User: How can a binder cover exposed hydrophobic side chains while accommodating the charges around them? That is the problem at this mostly helical site on a HIT domain-containing protein.

Target: MQEEKLPLWSNEKFEIFTPINPHIPPEEGLHVVVYPKTNVPSAWANPDLCAETFKVAARVAQIMEELKLAPWFNLQANGNWGLLPDNTPRFHVHIYARRKGKTWGAPVQLPLAPGTYHNEPMSEEEMKNLTKFLEARLYFPKIKV

Starting 75-residue minibinder: GILDFDPDDFDSDEARERLLRIARRMKDASKDPDNKELLEMLIDILEDGNNAAENRLAYKIMKEVYEKEGMDGLQ

The two are predicted to dock like this:
Amino acid sequence: MQEEKLPLWSNEKFEIFTPINPHIPPEEGLHVVVYPKTNVPSAWANPDLCAETFKVAARVAQIMEELKLAPWFNLQANGNWGLLPDNTPRFHVHIYARRKGKTWGAPVQLPLAPGTYHNEPMSEEEMKNLTKFLEARLYFPKIKV
Amino acid sequence: GILDFDPDDFDSDEARERLLRIARRMKDASKDPDNKELLEMLIDILEDGNNAAENRLAYKIMKEVYEKEGMDGLQ
């Protein structure tokens, strides 16, 4: 099942989105997803691509932390819903930015399938601000090692 | 130095306007085309009006460019 999602940033190798219906409610956190443009079914199908994709996700989380969008993050690759009938597995990395609250002391809980959540999306202001700094930090990586 | 800011100042229009003036001077002084383009992007960001966290991140990026390119003589 494919979720509707809003674009935040892309380059020749990666696309970054936020779901229209994120897996956590806005009071508990934000949900961003990183897709490599190279389509592989799983993290273990291409370990180098996996490492690269997680590095991008970690940099996005750093930017989100610097913008004070959240103080903590869960980074994970799942994809189990790609195994259901009429779906196809596609590797991607979730960034669950955790806001302080009743649930943040545990890993994010994902009891529902993608596309069945009803949580409100990242706000237009948050999307605009994150996109600006993704462009500044990821497109011009003058500080990379 | 030109980038010495009080950490508590980033939520003011005065801090944003000062950052804008500095970013424009850095862009004019920079000898690196990629840094000039990055500085132009930061100018656009700061011109849009921002909260304190956004101003602070723009400042951090400007400081990294300033230090890496060696702009210590910029006044």

Model: It needs nonpolar contacts edged with suitable polar partners. All structures and binding outcomes here are model predictions, not measurements. Each candidate makes replacements in the template, the best binder so far, and is compared with it.

User: What happens with Asp48Tyr, Asn50Tyr and Arg56Trp?

Model: Asp48 forms a salt bridge with target Lys132, which loop residue Asn50 grazes, while Arg56 sits near the like charge of target Lys68. The candidate greatly underperforms in silico, with no reliable placement. Trading a charge pair for aromatic bulk may contribute.

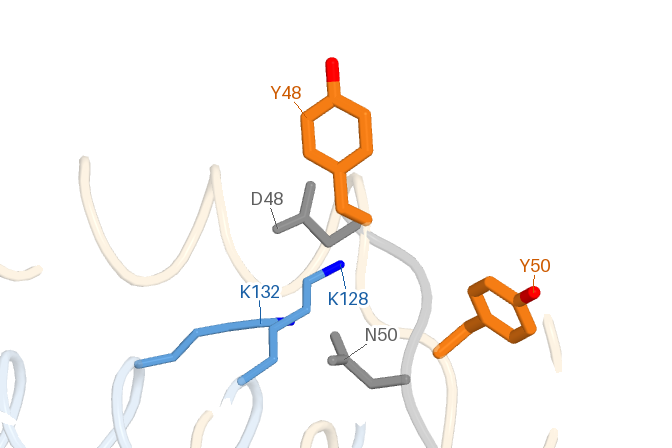
Asp48Tyr and Asn50Tyr overlaid on the template's pose near target Lys128 and Lys132, with old side chains gray, new ones orange and target residues blue. Here and below, any dashes link polar atoms that lie close in one sampled model; only those that persist from model to model count as bonds in the text.

User: And Arg25Lys with Met41His?

Model: Arg25 in helix 1 has no lasting target contact; Met41 in helix 2 rests against target Glu135, Ala136 and Phe140. The pair outperforms in silico and becomes the template. Lys25 stays uninvolved, while His41 keeps the Glu135 and Ala136 contacts and hydrogen-bonds to the backbone of target Lys132. That bond plausibly helps, though neither replacement is tested alone.

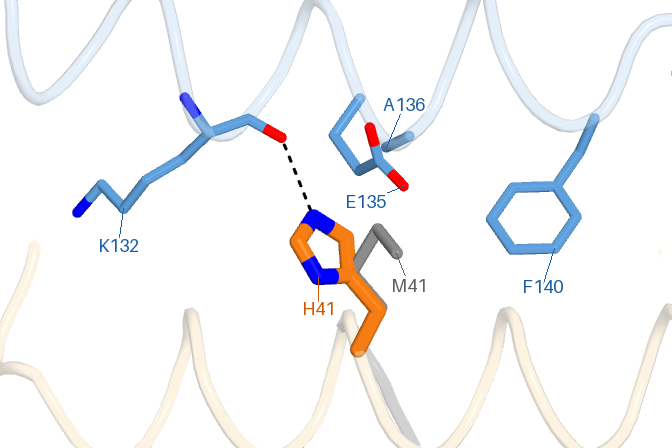
Met41His beside target Lys132, Glu135, Ala136 and Phe140.

User: What about Leu42Glu, Asp48Thr and Ile61Val?

Model: Leu42 brushes target Ala136, Asp48 pairs with target Lys132, and Ile61 in helix 3 meets target Phe133 and Arg137. This set is computed to be strongly unfavorable, leaving the pose uncertain. Removing a paired charge and adding one beside nonpolar surface could both hurt.

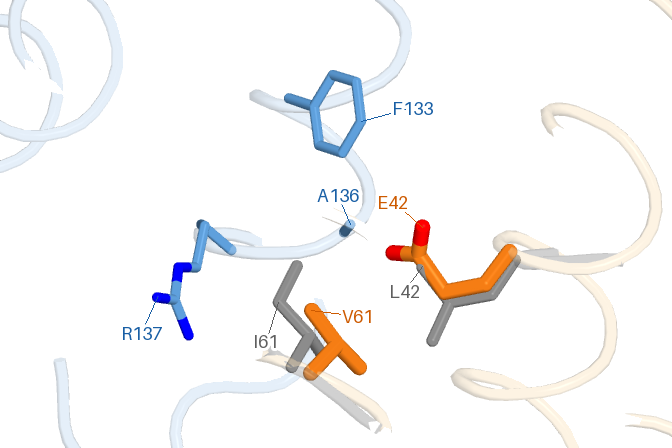
Ile61Val and Leu42Glu overlaid on the template's pose near target Phe133, Ala136 and Arg137.

User: How do Ile22Thr, Asn50Ser and Glu54Ser fare?

Model: Ile22 lies outside the interface, Asn50 now hydrogen-bonds to target Lys132, and Glu54 bonds to target Asn129 while touching Phe133. The candidate outperforms in silico and is carried forward. Ser54 keeps both partners, while Thr22 and Ser50 make no steady contact. A smaller, neutral residue at 54 may be cheaper to remove from water.

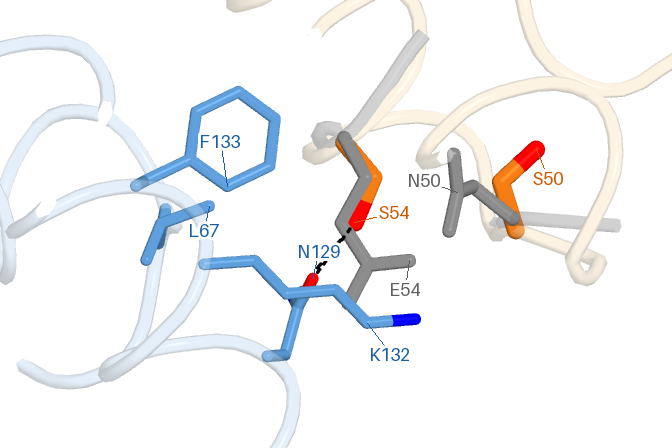
Glu54Ser and Asn50Ser near target Asn129, Lys132 and Phe133.

User: What follows from Asp28Ala, Asp48Glu and Asp72Glu?

Model: Only Asp48 engages the target, now bridging its Lys128 and Lys132. The combination underperforms in silico. Glu48 retains just Lys132, and binder His41 loses a contact it has in the template with target Phe140. Those losses might matter, as might the distant replacements.

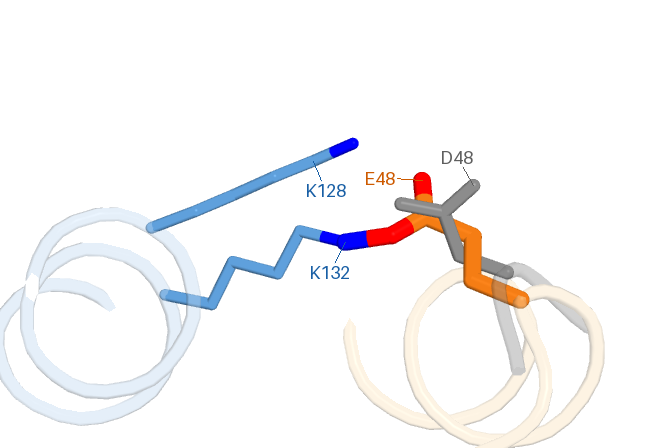
Asp48Glu beside target Lys128 and Lys132.

User: And Asp34Tyr, Leu57Arg and Glu64Met?

Model: Asp34 and Glu64 form salt bridges with target Lys142 and Arg137, respectively; Leu57 nestles against target Glu66, Leu67 and Phe133. The result is computed to be highly unfavorable, without a dependable pose. Losing both acids while putting charge into a hydrophobic contact is a likely cause.

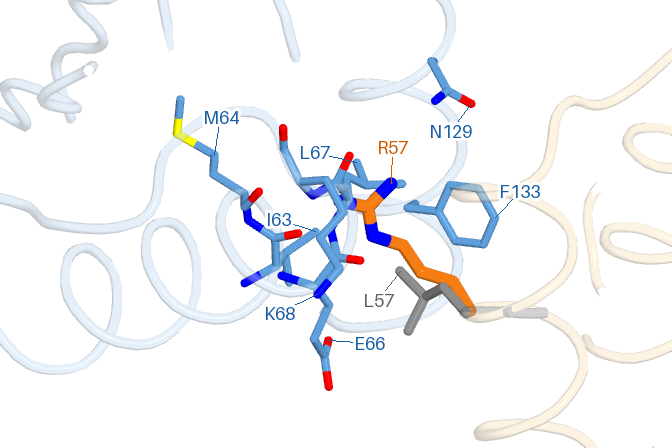
Leu57Arg overlaid on the template's pose near target Glu66, Leu67 and Phe133.

User: What of Ile45Val, Lys68Arg and Glu69Asn?

Model: Ile45 lies against target Lys132 and Phe133, binder Lys68 touches target Lys144, and Glu69 has no regular partner. These modest changes underperform badly in silico, and placement is unresolved. Valine may be too short to cover Phe133, but its effect is not isolated.

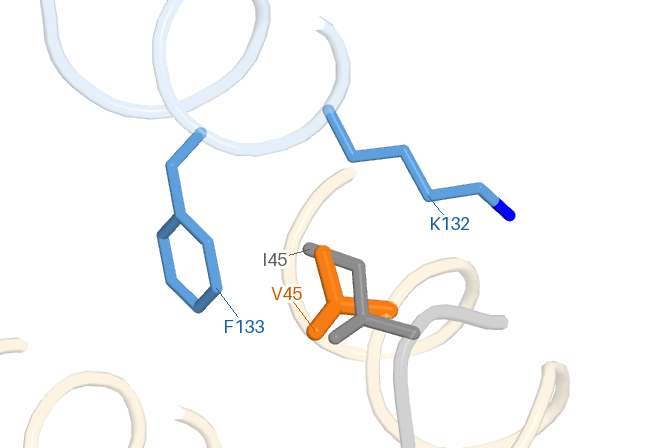
Ile45Val beside target Lys132 and Phe133.

User: How about Leu38Ile and Ala58Arg?

Model: Leu38 contacts target Ala136 and Phe140, and Ala58 faces target Phe133. The pair is computed to be very unfavorable, with no trustworthy complex. Arginine may bury charge against the ring, and isoleucine's earlier branching could alter the fit.

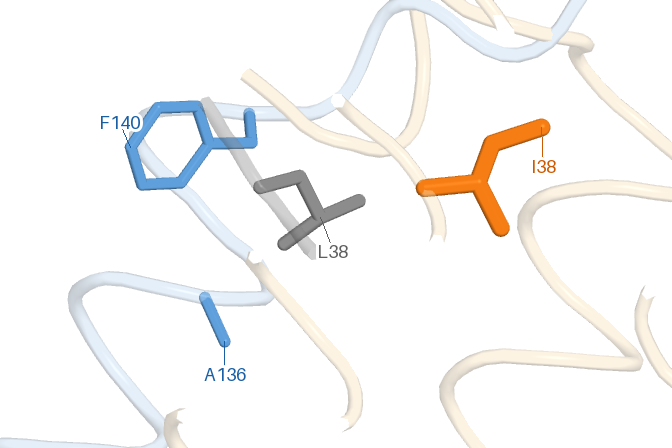
Leu38Ile overlaid on the template's pose near target Ala136 and Phe140.

User: And His41Val, Ile61Glu and Lys68Trp?

Model: His41 supplies the backbone hydrogen bond, Ile61 meets target Phe133 and Arg137, and binder Lys68 touches target Lys144. In silico, this underperforms by a wide margin and finds no convincing pose. Valine's side chain cannot hydrogen-bond, and glutamate probably suits the aromatic surface poorly.

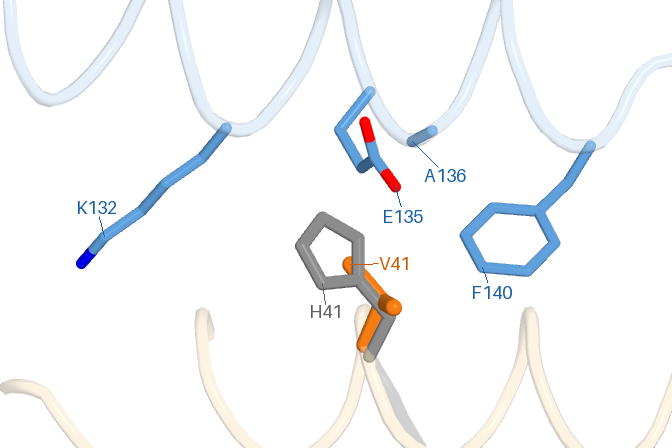
His41Val overlaid on the template's pose near target Lys132, Glu135, Ala136 and Phe140.

User: What do Leu42Phe, Leu57Met and Lys68Val do?

Model: Leu42 skims target Phe133 and Ala136, Leu57 spans target Glu66, Leu67 and Phe133, and binder Lys68 meets target Lys144. Together the replacements are computed to be strongly unfavorable. With no reliable pose the cause is unclear, though shape may matter as much as hydrophobicity.

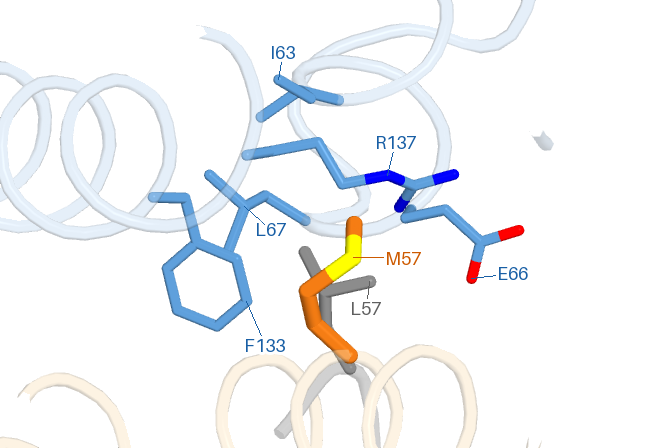
Leu57Met among target Glu66, Leu67 and Phe133.

User: What about Lys60Ile with Glu69Ile?

Model: Lys60 pairs with target Glu66 but sits near positively charged target Arg137; Glu69 is unengaged. The candidate underperforms in silico. Ile60 and Ile69 merely graze target Arg137 and Ile143, respectively. Binder Ser54 loses its hydrogen bond, and binder Arg56 approaches target Lys68. The lost polar contacts seem to outweigh any relief from repulsion.

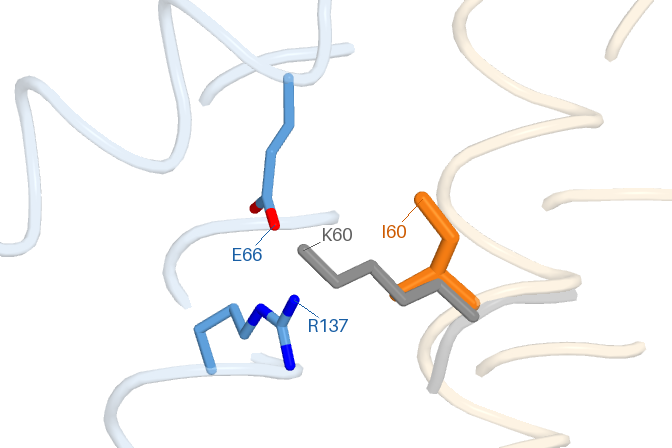
Lys60Ile near target Glu66 and Arg137.

User: And Ser54Leu with Ile61Thr?

Model: Both original residues touch target Phe133, with Ser54 also bonding to target Asn129 and Ile61 meeting target Arg137. This is computed to be highly unfavorable. Leu54 touches Asn129 and Phe133 without a hydrogen bond, while Thr61 bonds to Arg137 but leaves Phe133. Binder Leu42 gains contact with that ring, yet His41 loses its backbone bond and its hold on target Glu135 and Phe140, suggesting that the disturbance reaches helix 2.

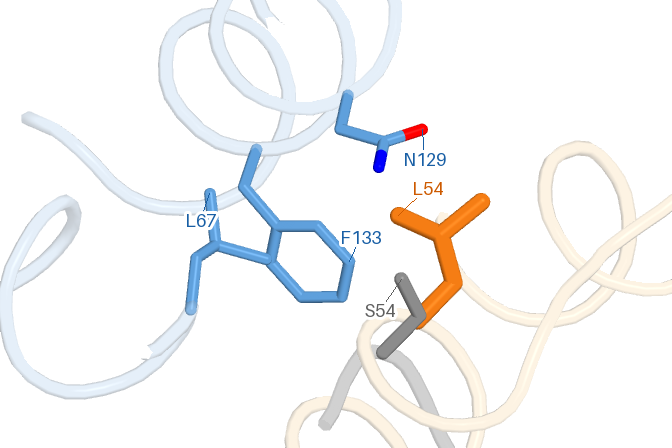
Ser54Leu beside target Leu67, Asn129 and Phe133.

User: How do Leu42Phe, Arg56Met and Glu64Asp compare?

Model: Leu42 lightly contacts target Phe133 and Ala136, Arg56 brushes target Lys68, and Glu64 pairs with target Arg137. The set underperforms heavily in silico, its placement uncertain. Aspartate may fall short of Arg137, or phenylalanine may crowd the interface.

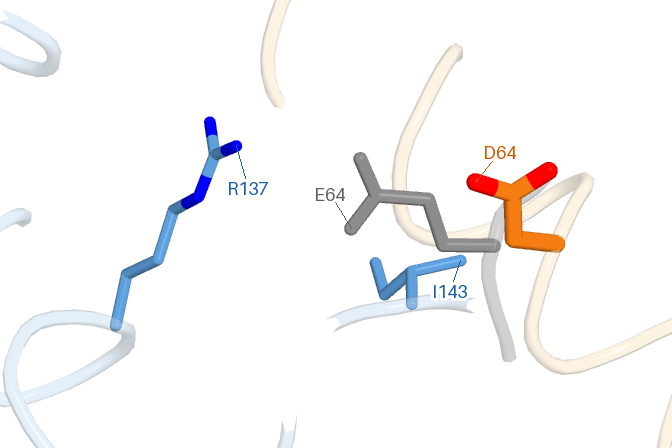
Glu64Asp near target Arg137 and Ile143.

User: What happens with Glu37Gly and His41Tyr?

Model: Glu37 and His41 both lean on target Phe140, with His41 also bonding to the target backbone. The pair is computed to be very unfavorable. Tyr41 still touches target Glu135 and Ala136, but the bond disappears and neither position holds Phe140. Glycine may also loosen helix 2.

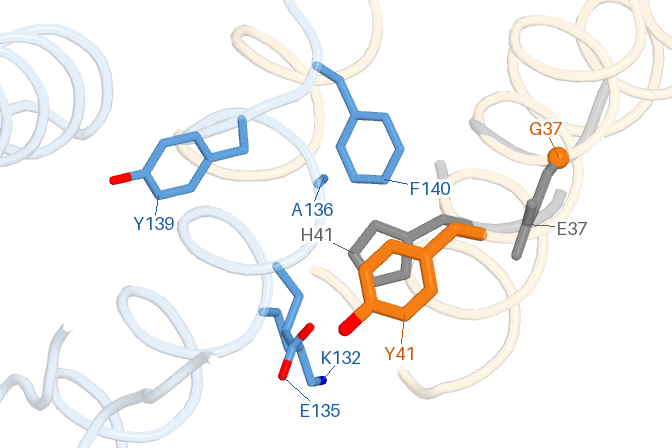
His41Tyr and Glu37Gly near target Lys132, Glu135, Ala136 and Phe140.

User: And Asp34Leu, His41Arg and Glu69Gly?

Model: Asp34 pairs with target Lys142, His41 bonds to the backbone of target Lys132, and Glu69 has no steady partner. The candidate greatly underperforms in silico. Arg41 covers target Glu135, Ala136 and Phe140 without that bond; Leu34 only skims Phe140, and binder Leu38 loses it. Similar coverage apparently cannot make up for the missing polar contacts.

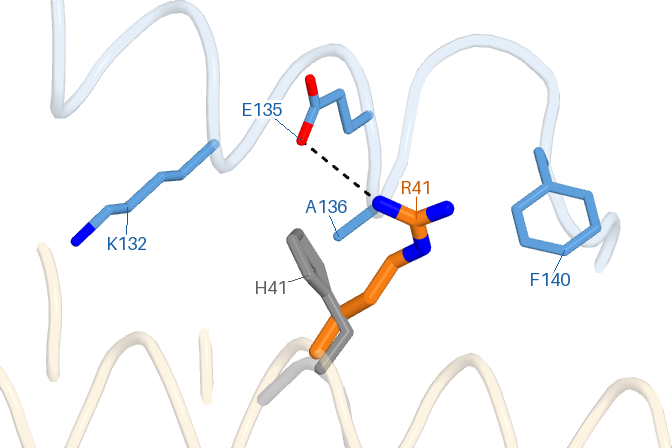
His41Arg beside target Lys132, Glu135, Ala136 and Phe140.

User: What about Glu40Gln, Asp48Glu and Ala58Ile?

Model: Glu40 has no stable target contact, Asp48 bridges target Lys128 and Lys132, and Ala58 touches target Phe133. This combination is computed to be favorable and becomes the template. Gln40 stays uninvolved, Glu48 pairs with Lys132 alone, and Ile58 may fill the space against Phe133 better. Asp48Glu also appears in an underperforming candidate, so it is a doubtful source of the gain.

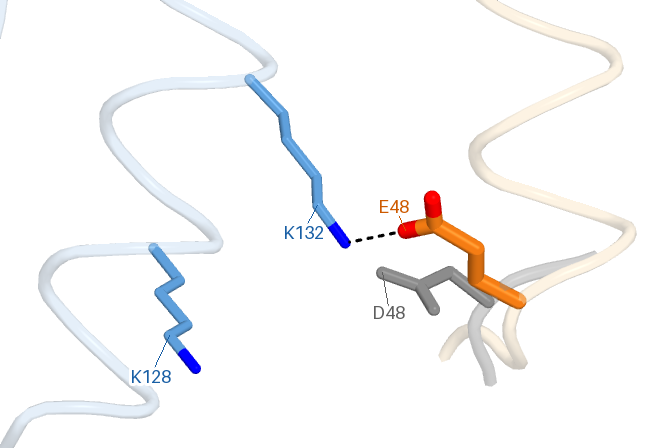
Asp48Glu near target Lys128 and Lys132.

User: And His41Lys, Ser54Glu and Leu57Ile?

Model: His41 and Ser54 hydrogen-bond to target Lys132 and Asn129, respectively, while Leu57 contacts target Glu66, Leu67 and Phe133. The set underperforms sharply in silico, with no dependable pose. Glu54 is accommodated in the starting design, so losing histidine's geometry or leucine's shape seems the likelier cause.

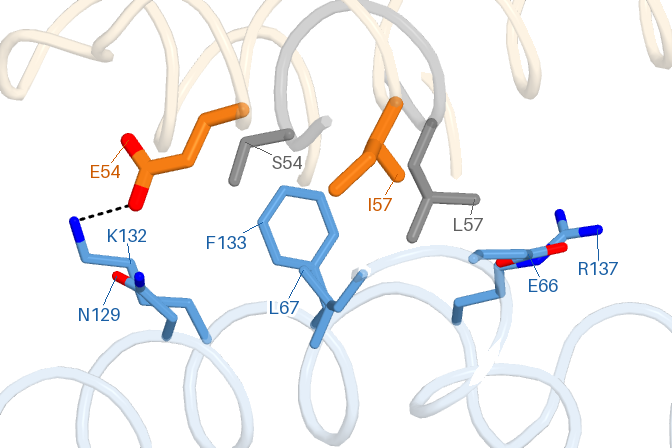
Leu57Ile and Ser54Glu near target Glu66, Leu67, Asn129 and Phe133.

User: Which design is best overall?

Model: The template carrying Ile22Thr, Arg25Lys, Glu40Gln, Met41His, Asp48Glu, Asn50Ser, Glu54Ser and Ala58Ile far outperforms the start in silico, with a confidently predicted interface.

Its sequence: GILDFDPDDFDSDEARERLLRTARKMKDASKDPDNKELLQHLIDILEEGSNAASNRLIYKIMKEVYEKEGMDGLQ

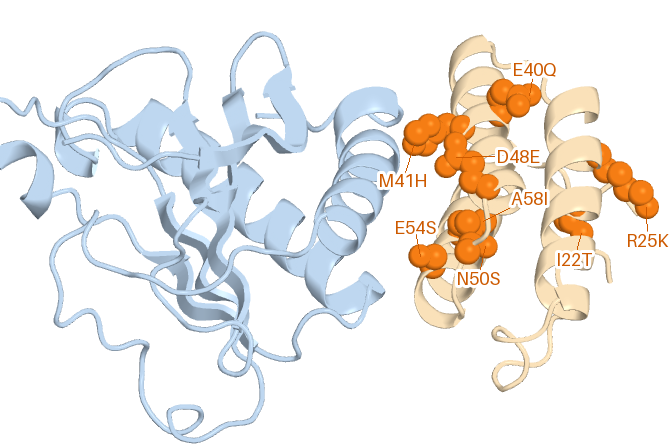
The final complex, with the target pale blue, the binder pale orange and side chains differing from the start as orange spheres.

User: What does this target want from a binder?

Model: The predictions favor closely fitted aliphatic side chains on helices 2 and 3: Ile45, Leu57 and Ile58 around target Phe133, Leu38 against target Ala136 and Phe140, and Ile61 along target Arg137. Around these, they favor histidine at 41 for the backbone of target Lys132 and a small polar residue at 54 for target Asn129. Acids at 48 and 64 complement target Lys132 and Arg137, and Lys60 complements target Glu66.

They disfavor candidates that put charge at binder positions 42, 57, 58 or 61, shorten Ile45 or Ile61, reshape Leu57, replace His41 or remove the charges at 48, 60 or 64. Because the replacements come in groups, each single-position preference remains an inference.